# Design review: an antibody Fv against a Bacillaceae group-specific protein

The target is a group-specific protein from Bacillaceae, possibly a single domain of it.

Target sequence: MRFDEQPVTVDENVNVFAAIPEDGTVIGTATQEELQMAQELECRHLAHMRLMDSNIQIQGASYKELLQEYLEFETKSAEFWKAIYKRLDVPWEWILRIDLAHGYIYVINPFDDEVID

Starting Fv, with the heavy and light chains each numbered sequentially: VH: DVQLQESGPSLVKPSQTLSLTCSVTGDSIASGSWSWIRKFPGNRLEYMGYVNERGKARYNPSLKSRISITRDTSKNQYYLDLNSVTTEDTATYYCANGILEYWGQGTLVTVSA VL: DIVLTQSPATLSVTPGNSVSLSCRASQSVDKLLHWYQQKSHESPRLLIKFASESVSGIPSRFSGSGSGTDFTLSINSVETEDFGMYFCQQSIRQPYTFGGGTKLEIK

Backbone model:
Amino acid sequence: MRFDEQPVTVDENVNVFAAIPEDGTVIGTATQEELQMAQELECRHLAHMRLMDSNIQIQGASYKELLQEYLEFETKSAEFWKAIYKRLDVPWEWILRIDLAHGYIYVINPFDDEVID
Amino acid sequence: DVQLQESGPSLVKPSQTLSLTCSVTGDSIASGSWSWIRKFPGNRLEYMGYVNERGKARYNPSLKSRISITRDTSKNQYYLDLNSVTTEDTATYYCANGILEYWGQGTLVTVSA
Amino acid sequence: DIVLTQSPATLSVTPGNSVSLSCRASQSVDKLLHWYQQKSHESPRLLIKFASESVSGIPSRFSGSGSGTDFTLSINSVETEDFGMYFCQQSIRQPYTFGGGTKLEIK
């Protein structure tokens, strides 16, 4: 799952998008620490999605605590991805994801005919 | 723990189809990409192509319509078919994962009358 | 196709000395350049991935550097087991391509 602050770059037939690797190109390997953090963030994201899809009513002051946890999650996700982009020294135009099973960091190319978002 | 092993004939006659199998253990071929590479006499390596996790293949243009790479996820195997071979297709054939980190042992295929 | 040019074609070295192998790309491959060793009758062995990342099980005397078009594999204090062929390979654009190789041999 992608946790970046950047908006998805919209399709253009200009040189900027011609520099993006083919969809699925592996550009690096997550460190053990990065992989652990990515797995933790994925777990938090899935938990938030499960709560949003449920019919459970949130009562009392617990609503503020849930919002604080979500804001903390968003902040940690943004910091996590900023560190990865910096470590790998890759352009902001590249949309990165991590294969949680293998630790591969790879590119999503929305202009590749094989991509389905 | 990932292991790949090539199997198939070691001798193929010109104009026939070279067919090889790669058996994978320690990982599922349903995820990631899986590649074929060959090494010619004289130490020249050529990337032949791959099959991705959706079963779609992409090939080196030098091989064009002669090549087919397919898979069978239930057997955890993927395959190389190279049509209309000539003596110039004599090489050691390797299977490897998509990032070319794990390689099979290689199998020498000789194309000779 | 991206052409990878390796030099020198053959490098003779006395064990214990250090060497550097060059790989130059016809166009930028960013850091998506990898180094392999291949000994006679063996499959290629990944030594360095993504220009400079270490690979588990590879001796620390192997290191890589470079980005864009110019890349170097360094072997610090060559050992007798290190003799063989060395290839670079790019993964930024299909078809992936390999260099022509450098033969490392005993002086």

All structures and effects described here come from computation, and none has been measured experimentally.

## Round 1: light Asp30Pro + Leu32Asp + Ser91Thr

In light CDR-L1, Asp30 grazes target Trp94 and Leu32 rests on target Ile27. Ser91, in CDR-L3, just reaches target Thr25.

The combination is predicted to be neutral, so the starting design remains the incumbent. Light Pro30 packs against target Val90 and Trp94, while light Asp32 and Thr91 keep their predecessors' partners. Elsewhere, hydrogen bonds rearrange and heavy Ile99 loses its packing, so gains and losses may cancel.

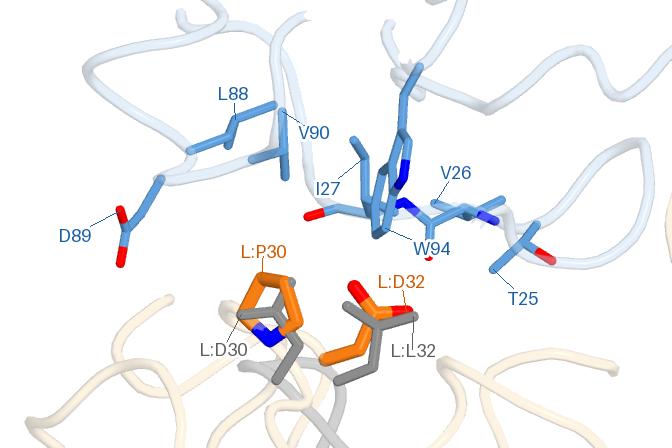
Light Leu32Asp and Asp30Pro near target Ile27, Val90 and Trp94, with old side chains gray, new ones orange and target residues blue. These views use one predicted model apiece and draw its polar contacts as dashes; the description keeps to bonds found in a majority of the models.

## Round 2: heavy Ile99Ser + light Glu53Thr + light Gln94Met

Heavy Ile99, in CDR-H3, lies against target Val26 and Tyr104. Light Glu53, in CDR-L2, skims target Thr29 and Arg87, and light Gln94, in CDR-L3, leans on target Glu22.

The variant ranks far lower and is dropped. It has no reliable pose from which to read contacts. Small, polar serine plausibly fails to cover the hydrophobic valine and tyrosine, but either light mutation could contribute.

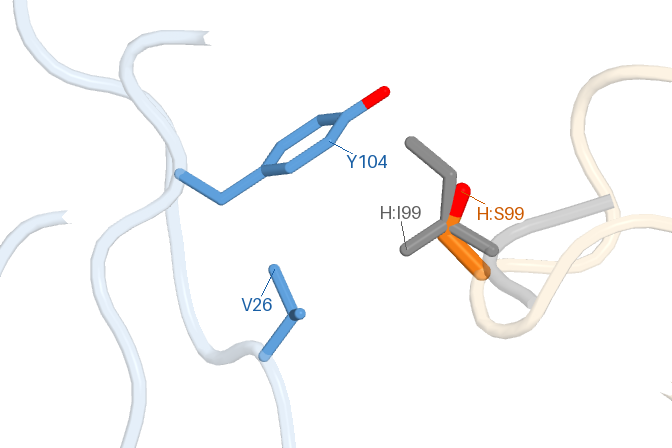
Heavy Ile99Ser with target Val26 and Tyr104.

## Round 3: heavy Arg54Glu + light Phe50Leu

Heavy Arg54, in CDR-H2, makes marginal contact with target Glu114. Light Phe50, in CDR-L2, spans target Val26, Ile27 and Gly28.

The modelled interaction gets much weaker, and the incumbent stays. Light Leu50 keeps target Ile27 and Gly28 but misses Val26, while heavy Glu54 finds no stable partner. A flat ring probably covers this stretch of backbone better than leucine does, and the charge reversal near an acidic target loop may also cost something.

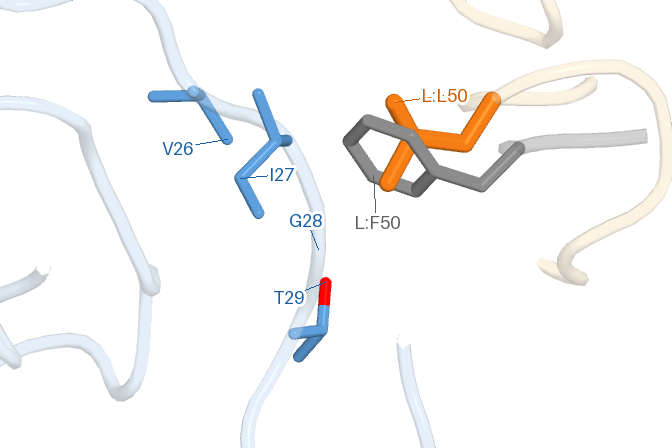
Light Phe50Leu beside target Val26, Ile27 and Gly28.

## Round 4: light Leu32Val + Arg93Tyr

Light Leu32 sits on target Ile27, whereas light Arg93, in CDR-L3, has no lasting contact.

This pair is predicted to be beneficial and becomes the incumbent. Light Val32 retains target Ile27. Light Tyr93 packs on target Ala19 and Pro21 and hydrogen-bonds to the Ala19 backbone. A ring suits these small nonpolar side chains, making tyrosine the likelier contributor, though it is not tested alone. Among other shifts, light Lys31 gains a hydrogen bond to the target Arg87 backbone, and light Glu53 replaces light Lys49 in bonding to target Thr29.

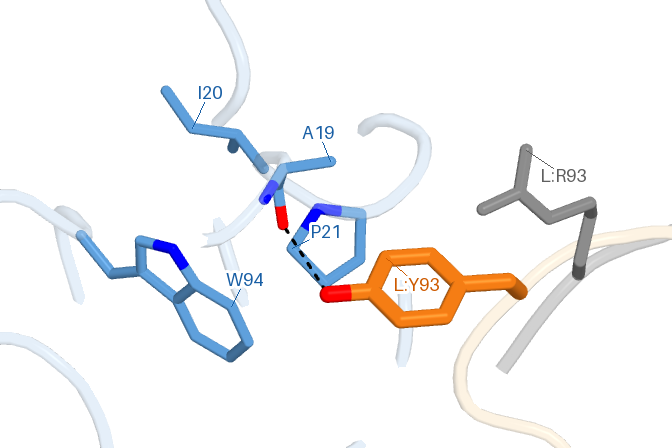
Light Arg93Tyr near target Ala19, Ile20 and Pro21.

## Round 5: light Ile92Ser + Tyr93Arg

Light Ile92 packs against target Pro21 and Trp94, and neighboring Tyr93 engages target Ala19 and Pro21.

The predicted effect is strongly deleterious, so neither mutation is kept. The pose shifts, and light Ser92 only brushes target Pro21 and Thr25. Light Arg93 preserves the backbone hydrogen bond to target Ala19 without the packing. Losing adjacent nonpolar contacts probably loosens the hold of CDR-L3.

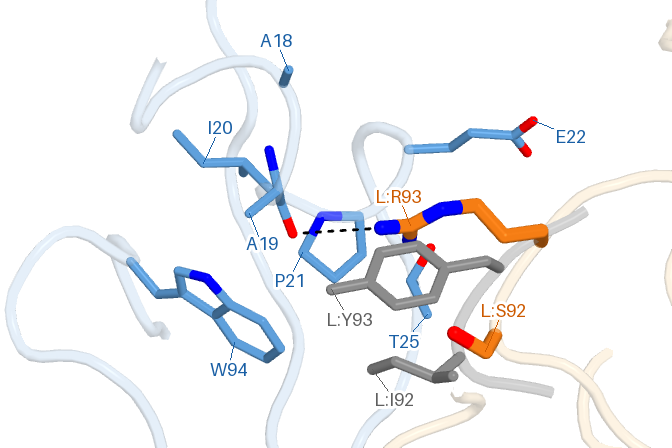
Light Tyr93Arg and Ile92Ser with target Ala19, Pro21, Thr25 and Trp94.

## Round 6: heavy Asn52Leu + light Tyr93Val

Heavy Asn52, in CDR-H2, hydrogen-bonds to target Glu114. Light Tyr93 supplies packing and a hydrogen bond around target Ala19.

Against the incumbent, this variant ranks lower and is set aside. Neither new residue holds a contact, and light Ile92 slips off target Trp94. Valine seems too short to replace the ring, while leucine's side chain cannot hydrogen-bond. Their shares of the loss are unresolved.

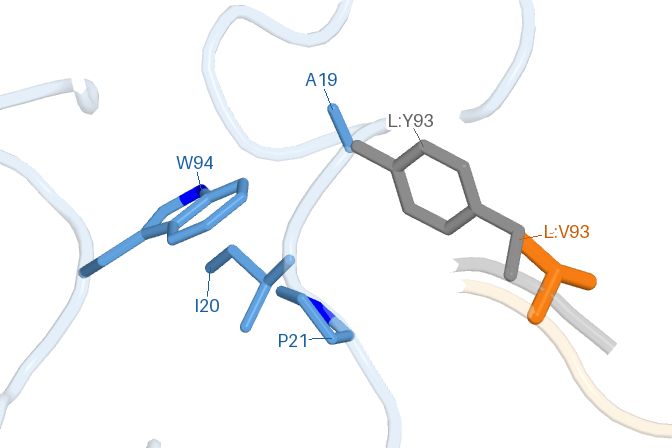
Light Tyr93Val near target Ala19 and Pro21.

## Round 7: light Phe50Tyr + Glu53Leu

Light Phe50 covers target Val26 through Gly28. Light Glu53 hydrogen-bonds to both the backbone and side chain of target Thr29.

A large drop in rank leaves the incumbent in place. The variant cannot be placed confidently on the target, so any explanation is tentative. Leucine cannot reproduce glutamate's hydrogen bonds, and tyrosine's added hydroxyl may be hard to accommodate against the target strand.

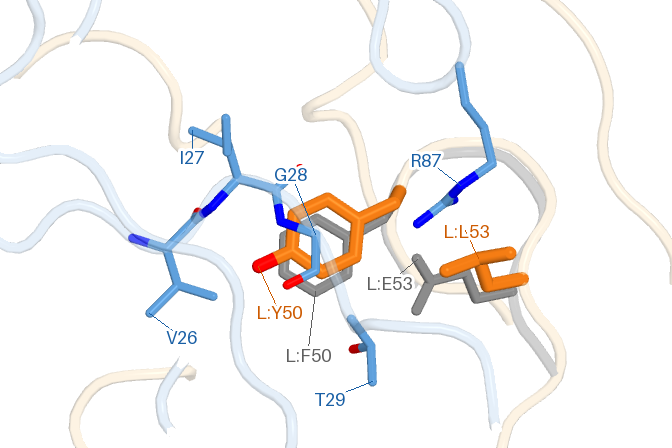
Light Phe50Tyr and Glu53Leu laid onto the earlier design's pose, beside target Val26 through Thr29 and Arg87.

## Round 8: heavy Ile99Leu + light Asp30Glu

In the incumbent, heavy Ile99 packs only on target Tyr104. Light Asp30 skirts target Leu88, Asp89, Val90 and Trp94.

The modelled interaction gets stronger, and both mutations carry forward. Heavy Leu99 reaches target Val26 as well as Tyr104, perhaps because it branches farther from the backbone. The longer light Glu30 packs on target Val90 and Trp94, although its charge lies near target Asp89. Better packing at either site may outweigh that repulsion.

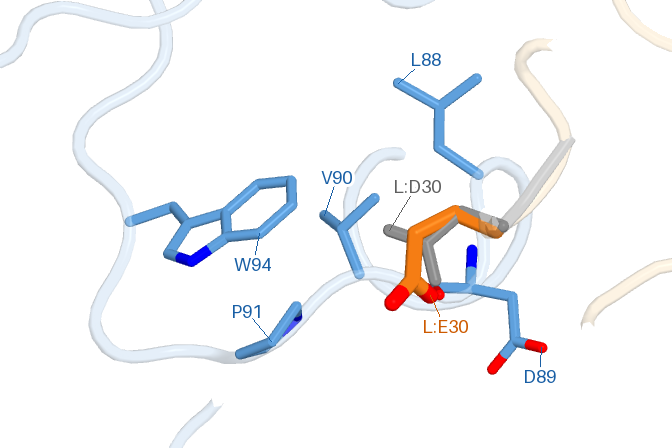
Light Asp30Glu near target Asp89, Val90 and Trp94.

## Round 9: heavy Ala30Glu + heavy Leu100Phe + light Glu30Tyr

Heavy Ala30 in CDR-H1 and Leu100 in CDR-H3 have no persistent target contacts. Light Glu30 rests on target Val90 and Trp94, close to the like-charged Asp89.

The variant ranks higher and takes over as the incumbent. Light Tyr30 removes the charge conflict and extends the packing to target Pro91, as suits an aromatic ring on a nonpolar patch. It is the likeliest source of the gain. Both heavy positions remain out of contact, although indirect effects cannot be excluded.

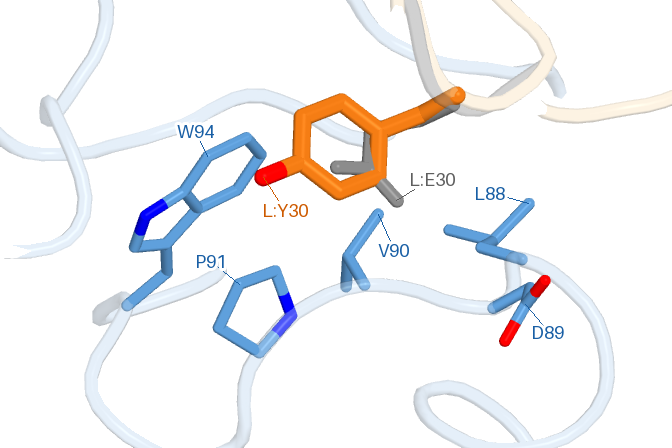
Light Glu30Tyr with target Asp89, Val90, Pro91 and Trp94.

## Round 10: light Tyr30Ser + Tyr93Arg

Light Tyr30 covers target Val90, Pro91 and Trp94, while light Tyr93 lies on target Ala19 and Pro21.

Replacing them is predicted to be deleterious, and the incumbent keeps both. Light Ser30 trades its packing for a hydrogen bond to the target Asp89 backbone. Light Arg93 holds target Ala19 but loses Pro21. Even with a new salt bridge from heavy Arg58 to target Glu114, polar contacts apparently do not make up for the rings.

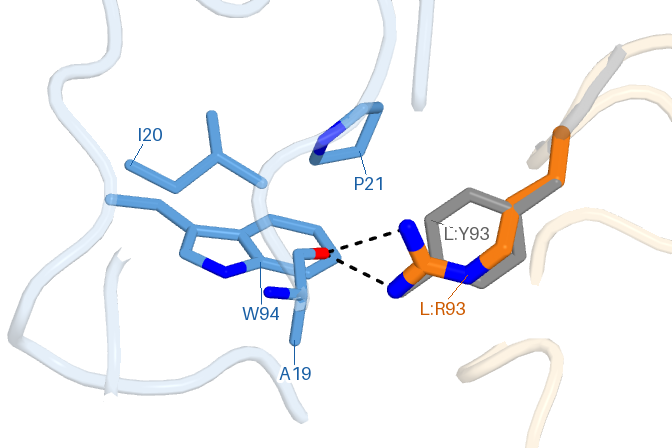
Light Tyr93Arg beside target Ala19 and Pro21.

## Round 11: heavy Tyr50Ile + light Tyr96Ser

Heavy Tyr50, in CDR-H2, packs against target Glu22 and hydrogen-bonds to it. Light Tyr96, in CDR-L3, only grazes that glutamate.

The rank is essentially unchanged, and the incumbent stands. Neither replacement keeps a steady contact, while heavy Lys56 gains a salt bridge to target Asp117. Either that compensates or these tyrosines contribute little.

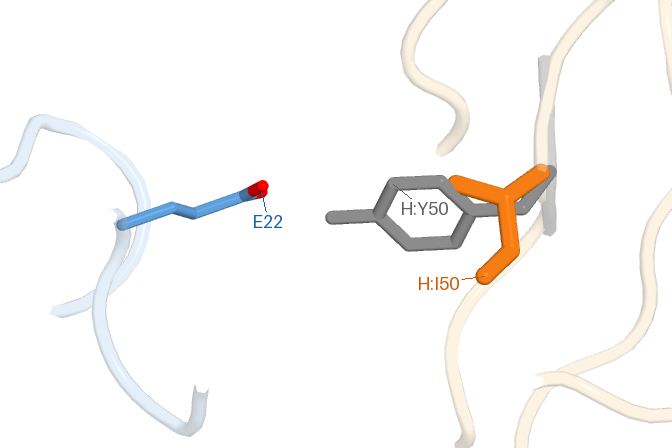
Heavy Tyr50Ile with target Glu22.

## Round 12: heavy Asn52Gln + Arg58His

Heavy Asn52 has no stable contact in this incumbent. Heavy Arg58, also in CDR-H2, forms salt bridges with target Glu22 and Asp112 and packs on Glu22 and Glu114.

The pair is predicted to be neutral and is not adopted. Heavy Gln52 stays unengaged, and heavy His58 barely reaches target Glu22. The contacts do not explain this tolerance, though salt bridges exposed to water often yield little net benefit.

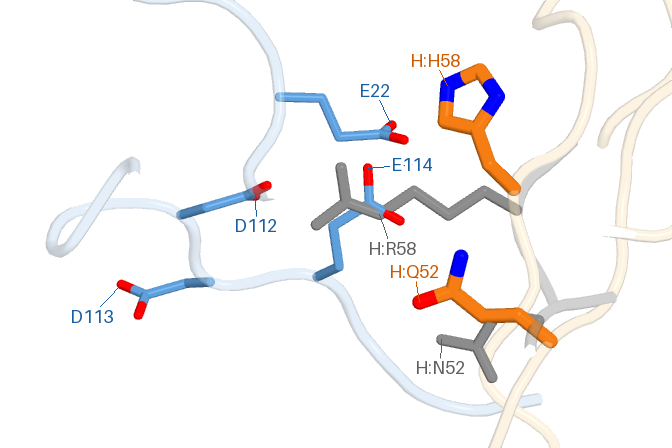
Heavy Arg58His and Asn52Gln near target Glu22, Asp112 and Glu114.

## Round 13: light Lys31Tyr + Tyr96Lys

Light Lys31, in CDR-L1, hydrogen-bonds to the target Arg87 backbone. Light Tyr96 sits at the edge of target Glu22.

The modelled interaction holds about level, leaving the incumbent unchanged. Light Tyr31 exchanges the hydrogen bond for packing on target Leu88, possibly an even trade. Light Lys96 forms no lasting contact despite the nearby acid, and heavy Asn52 regains its bond to target Glu114.

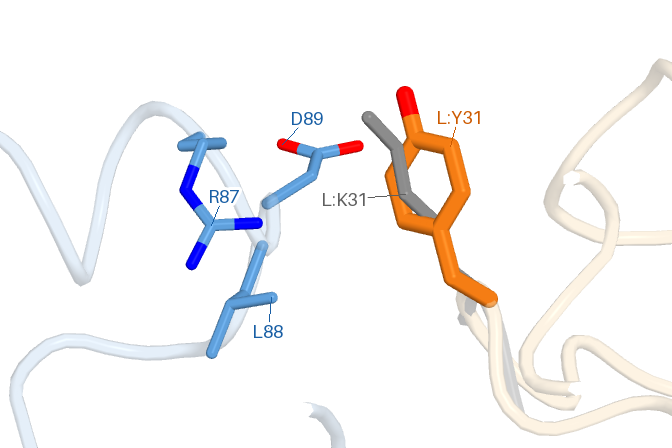
Light Lys31Tyr beside target Arg87, Leu88 and Asp89.

## Round 14: light Tyr30Arg + Val32Leu + Tyr93Arg

Light Tyr30 lies across target Val90, Pro91 and Trp94. Light Val32 meets target Ile27, and light Tyr93 contacts target Ala19 and Pro21.

This set ranks lower and is discarded. Light Arg30 bonds to the target Asp89 backbone and keeps Pro91 and Trp94, but loses Val90. Light Leu32 still meets target Ile27. Light Arg93 bonds to the backbone of target Ala18 and Ala19 without packing, and light Ile92 leaves target Pro21. Again, added hydrogen bonds appear not to repay lost nonpolar contact.

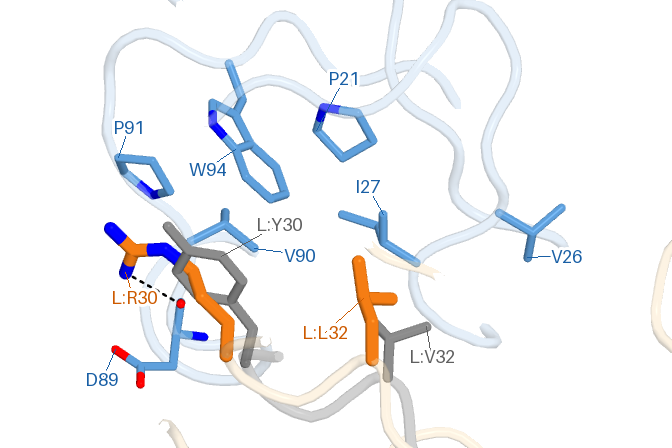
Light Tyr30Arg and Val32Leu with target Ile27, Asp89, Val90, Pro91 and Trp94.

## Round 15: light Tyr30Phe + Tyr93Trp

Light Tyr30 packs on target Val90, Pro91 and Trp94. Light Tyr93 packs on target Ala19 and Pro21 and bonds to the Ala19 backbone.

These swaps are predicted to be neutral, so the tyrosines stay. Light Phe30 reproduces the packing. Light Trp93 loses the hydrogen bond but spreads onto target Ile20 and Trp94. At both positions, the ring seems to matter more than the hydroxyl.

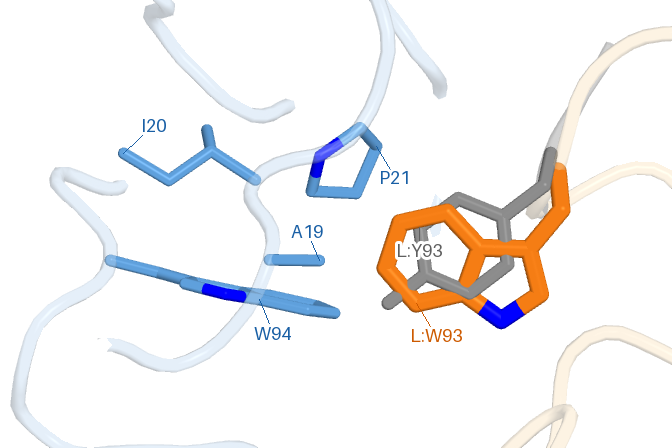
Light Tyr93Trp near target Ala19, Ile20, Pro21 and Trp94.

## Round 16: light Tyr30Asp + Phe50Tyr + Tyr93Phe

Light Tyr30 covers target Val90, Pro91 and Trp94, and light Phe50 spans target Val26 through Gly28. Light Tyr93 holds target Ala19 and Pro21.

The modelled interaction weakens sharply, and the incumbent is retained. Light Asp30 makes only glancing contacts, including one with the acidic target Asp89. Light Phe93 packs on target Ala19 through Pro21 without the hydrogen bond. Lost packing at light position 30 is the most visible cause. Light Tyr50 keeps its contacts but remains suspect, since it also features in round 7's large drop.

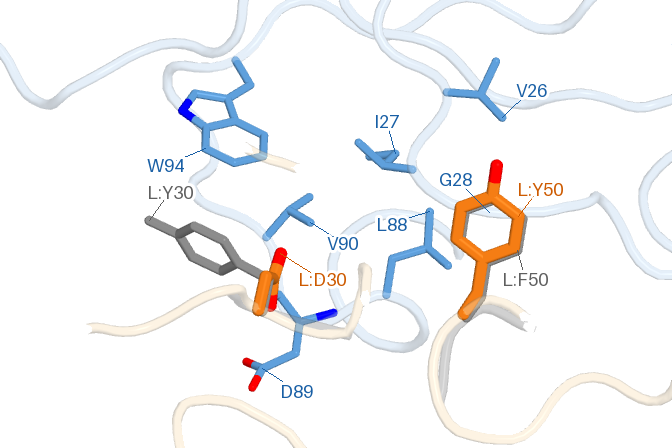
Light Phe50Tyr and Tyr30Asp with target Val26 through Gly28, Asp89, Val90 and Trp94.

## The final design

The round 9 design is the best overall, ranking far above the start with a confidently predicted interface. It carries heavy Ala30Glu + Ile99Leu + Leu100Phe and light Asp30Tyr + Leu32Val + Arg93Tyr.

Final Fv: VH: DVQLQESGPSLVKPSQTLSLTCSVTGDSIESGSWSWIRKFPGNRLEYMGYVNERGKARYNPSLKSRISITRDTSKNQYYLDLNSVTTEDTATYYCANGLFEYWGQGTLVTVSA VL: DIVLTQSPATLSVTPGNSVSLSCRASQSVYKVLHWYQQKSHESPRLLIKFASESVSGIPSRFSGSGSGTDFTLSINSVETEDFGMYFCQQSIYQPYTFGGGTKLEIK

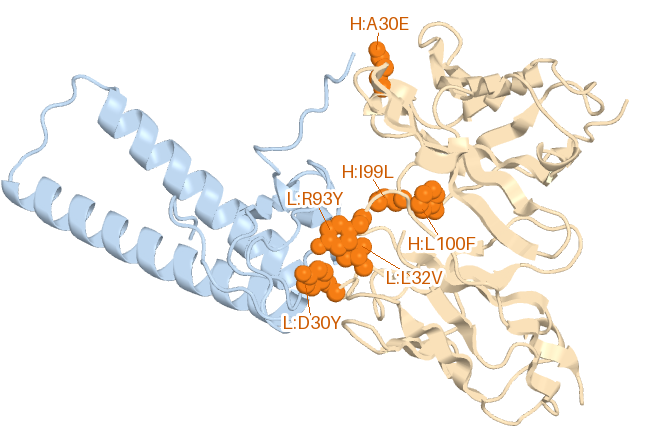
The final complex, with the target pale blue, the binder pale orange and side chains that differ from the start as orange spheres.

## What the target wants

The predictions favor nonpolar packing, mostly from the light chain. Light position 30 suits tyrosine or phenylalanine over target Val90, Pro91 and Trp94. Light position 93 suits tyrosine or tryptophan over target Ala19 and Pro21, with hydrophobic light Ile92 alongside. Along target Val26 through Gly28, the favored arrangement is light Phe50, light Val32 and heavy Leu99, which also reaches target Tyr104. Light Glu53 adds hydrogen bonds to target Thr29.

Heavy Tyr50 and Arg58, facing the target's acidic residues, appear replaceable, as do light Lys31 and Tyr96, though changing them brings no predicted gain.

The predictions disfavor serine, arginine or aspartate in place of light Tyr30, and arginine or valine in place of light Tyr93. Every variant that changes light Phe50 or Glu53, or puts serine at light 92 or heavy 99, ranks far lower, as does the one with heavy Arg54Glu. Because mutations are always combined, these preferences remain inferences about individual positions.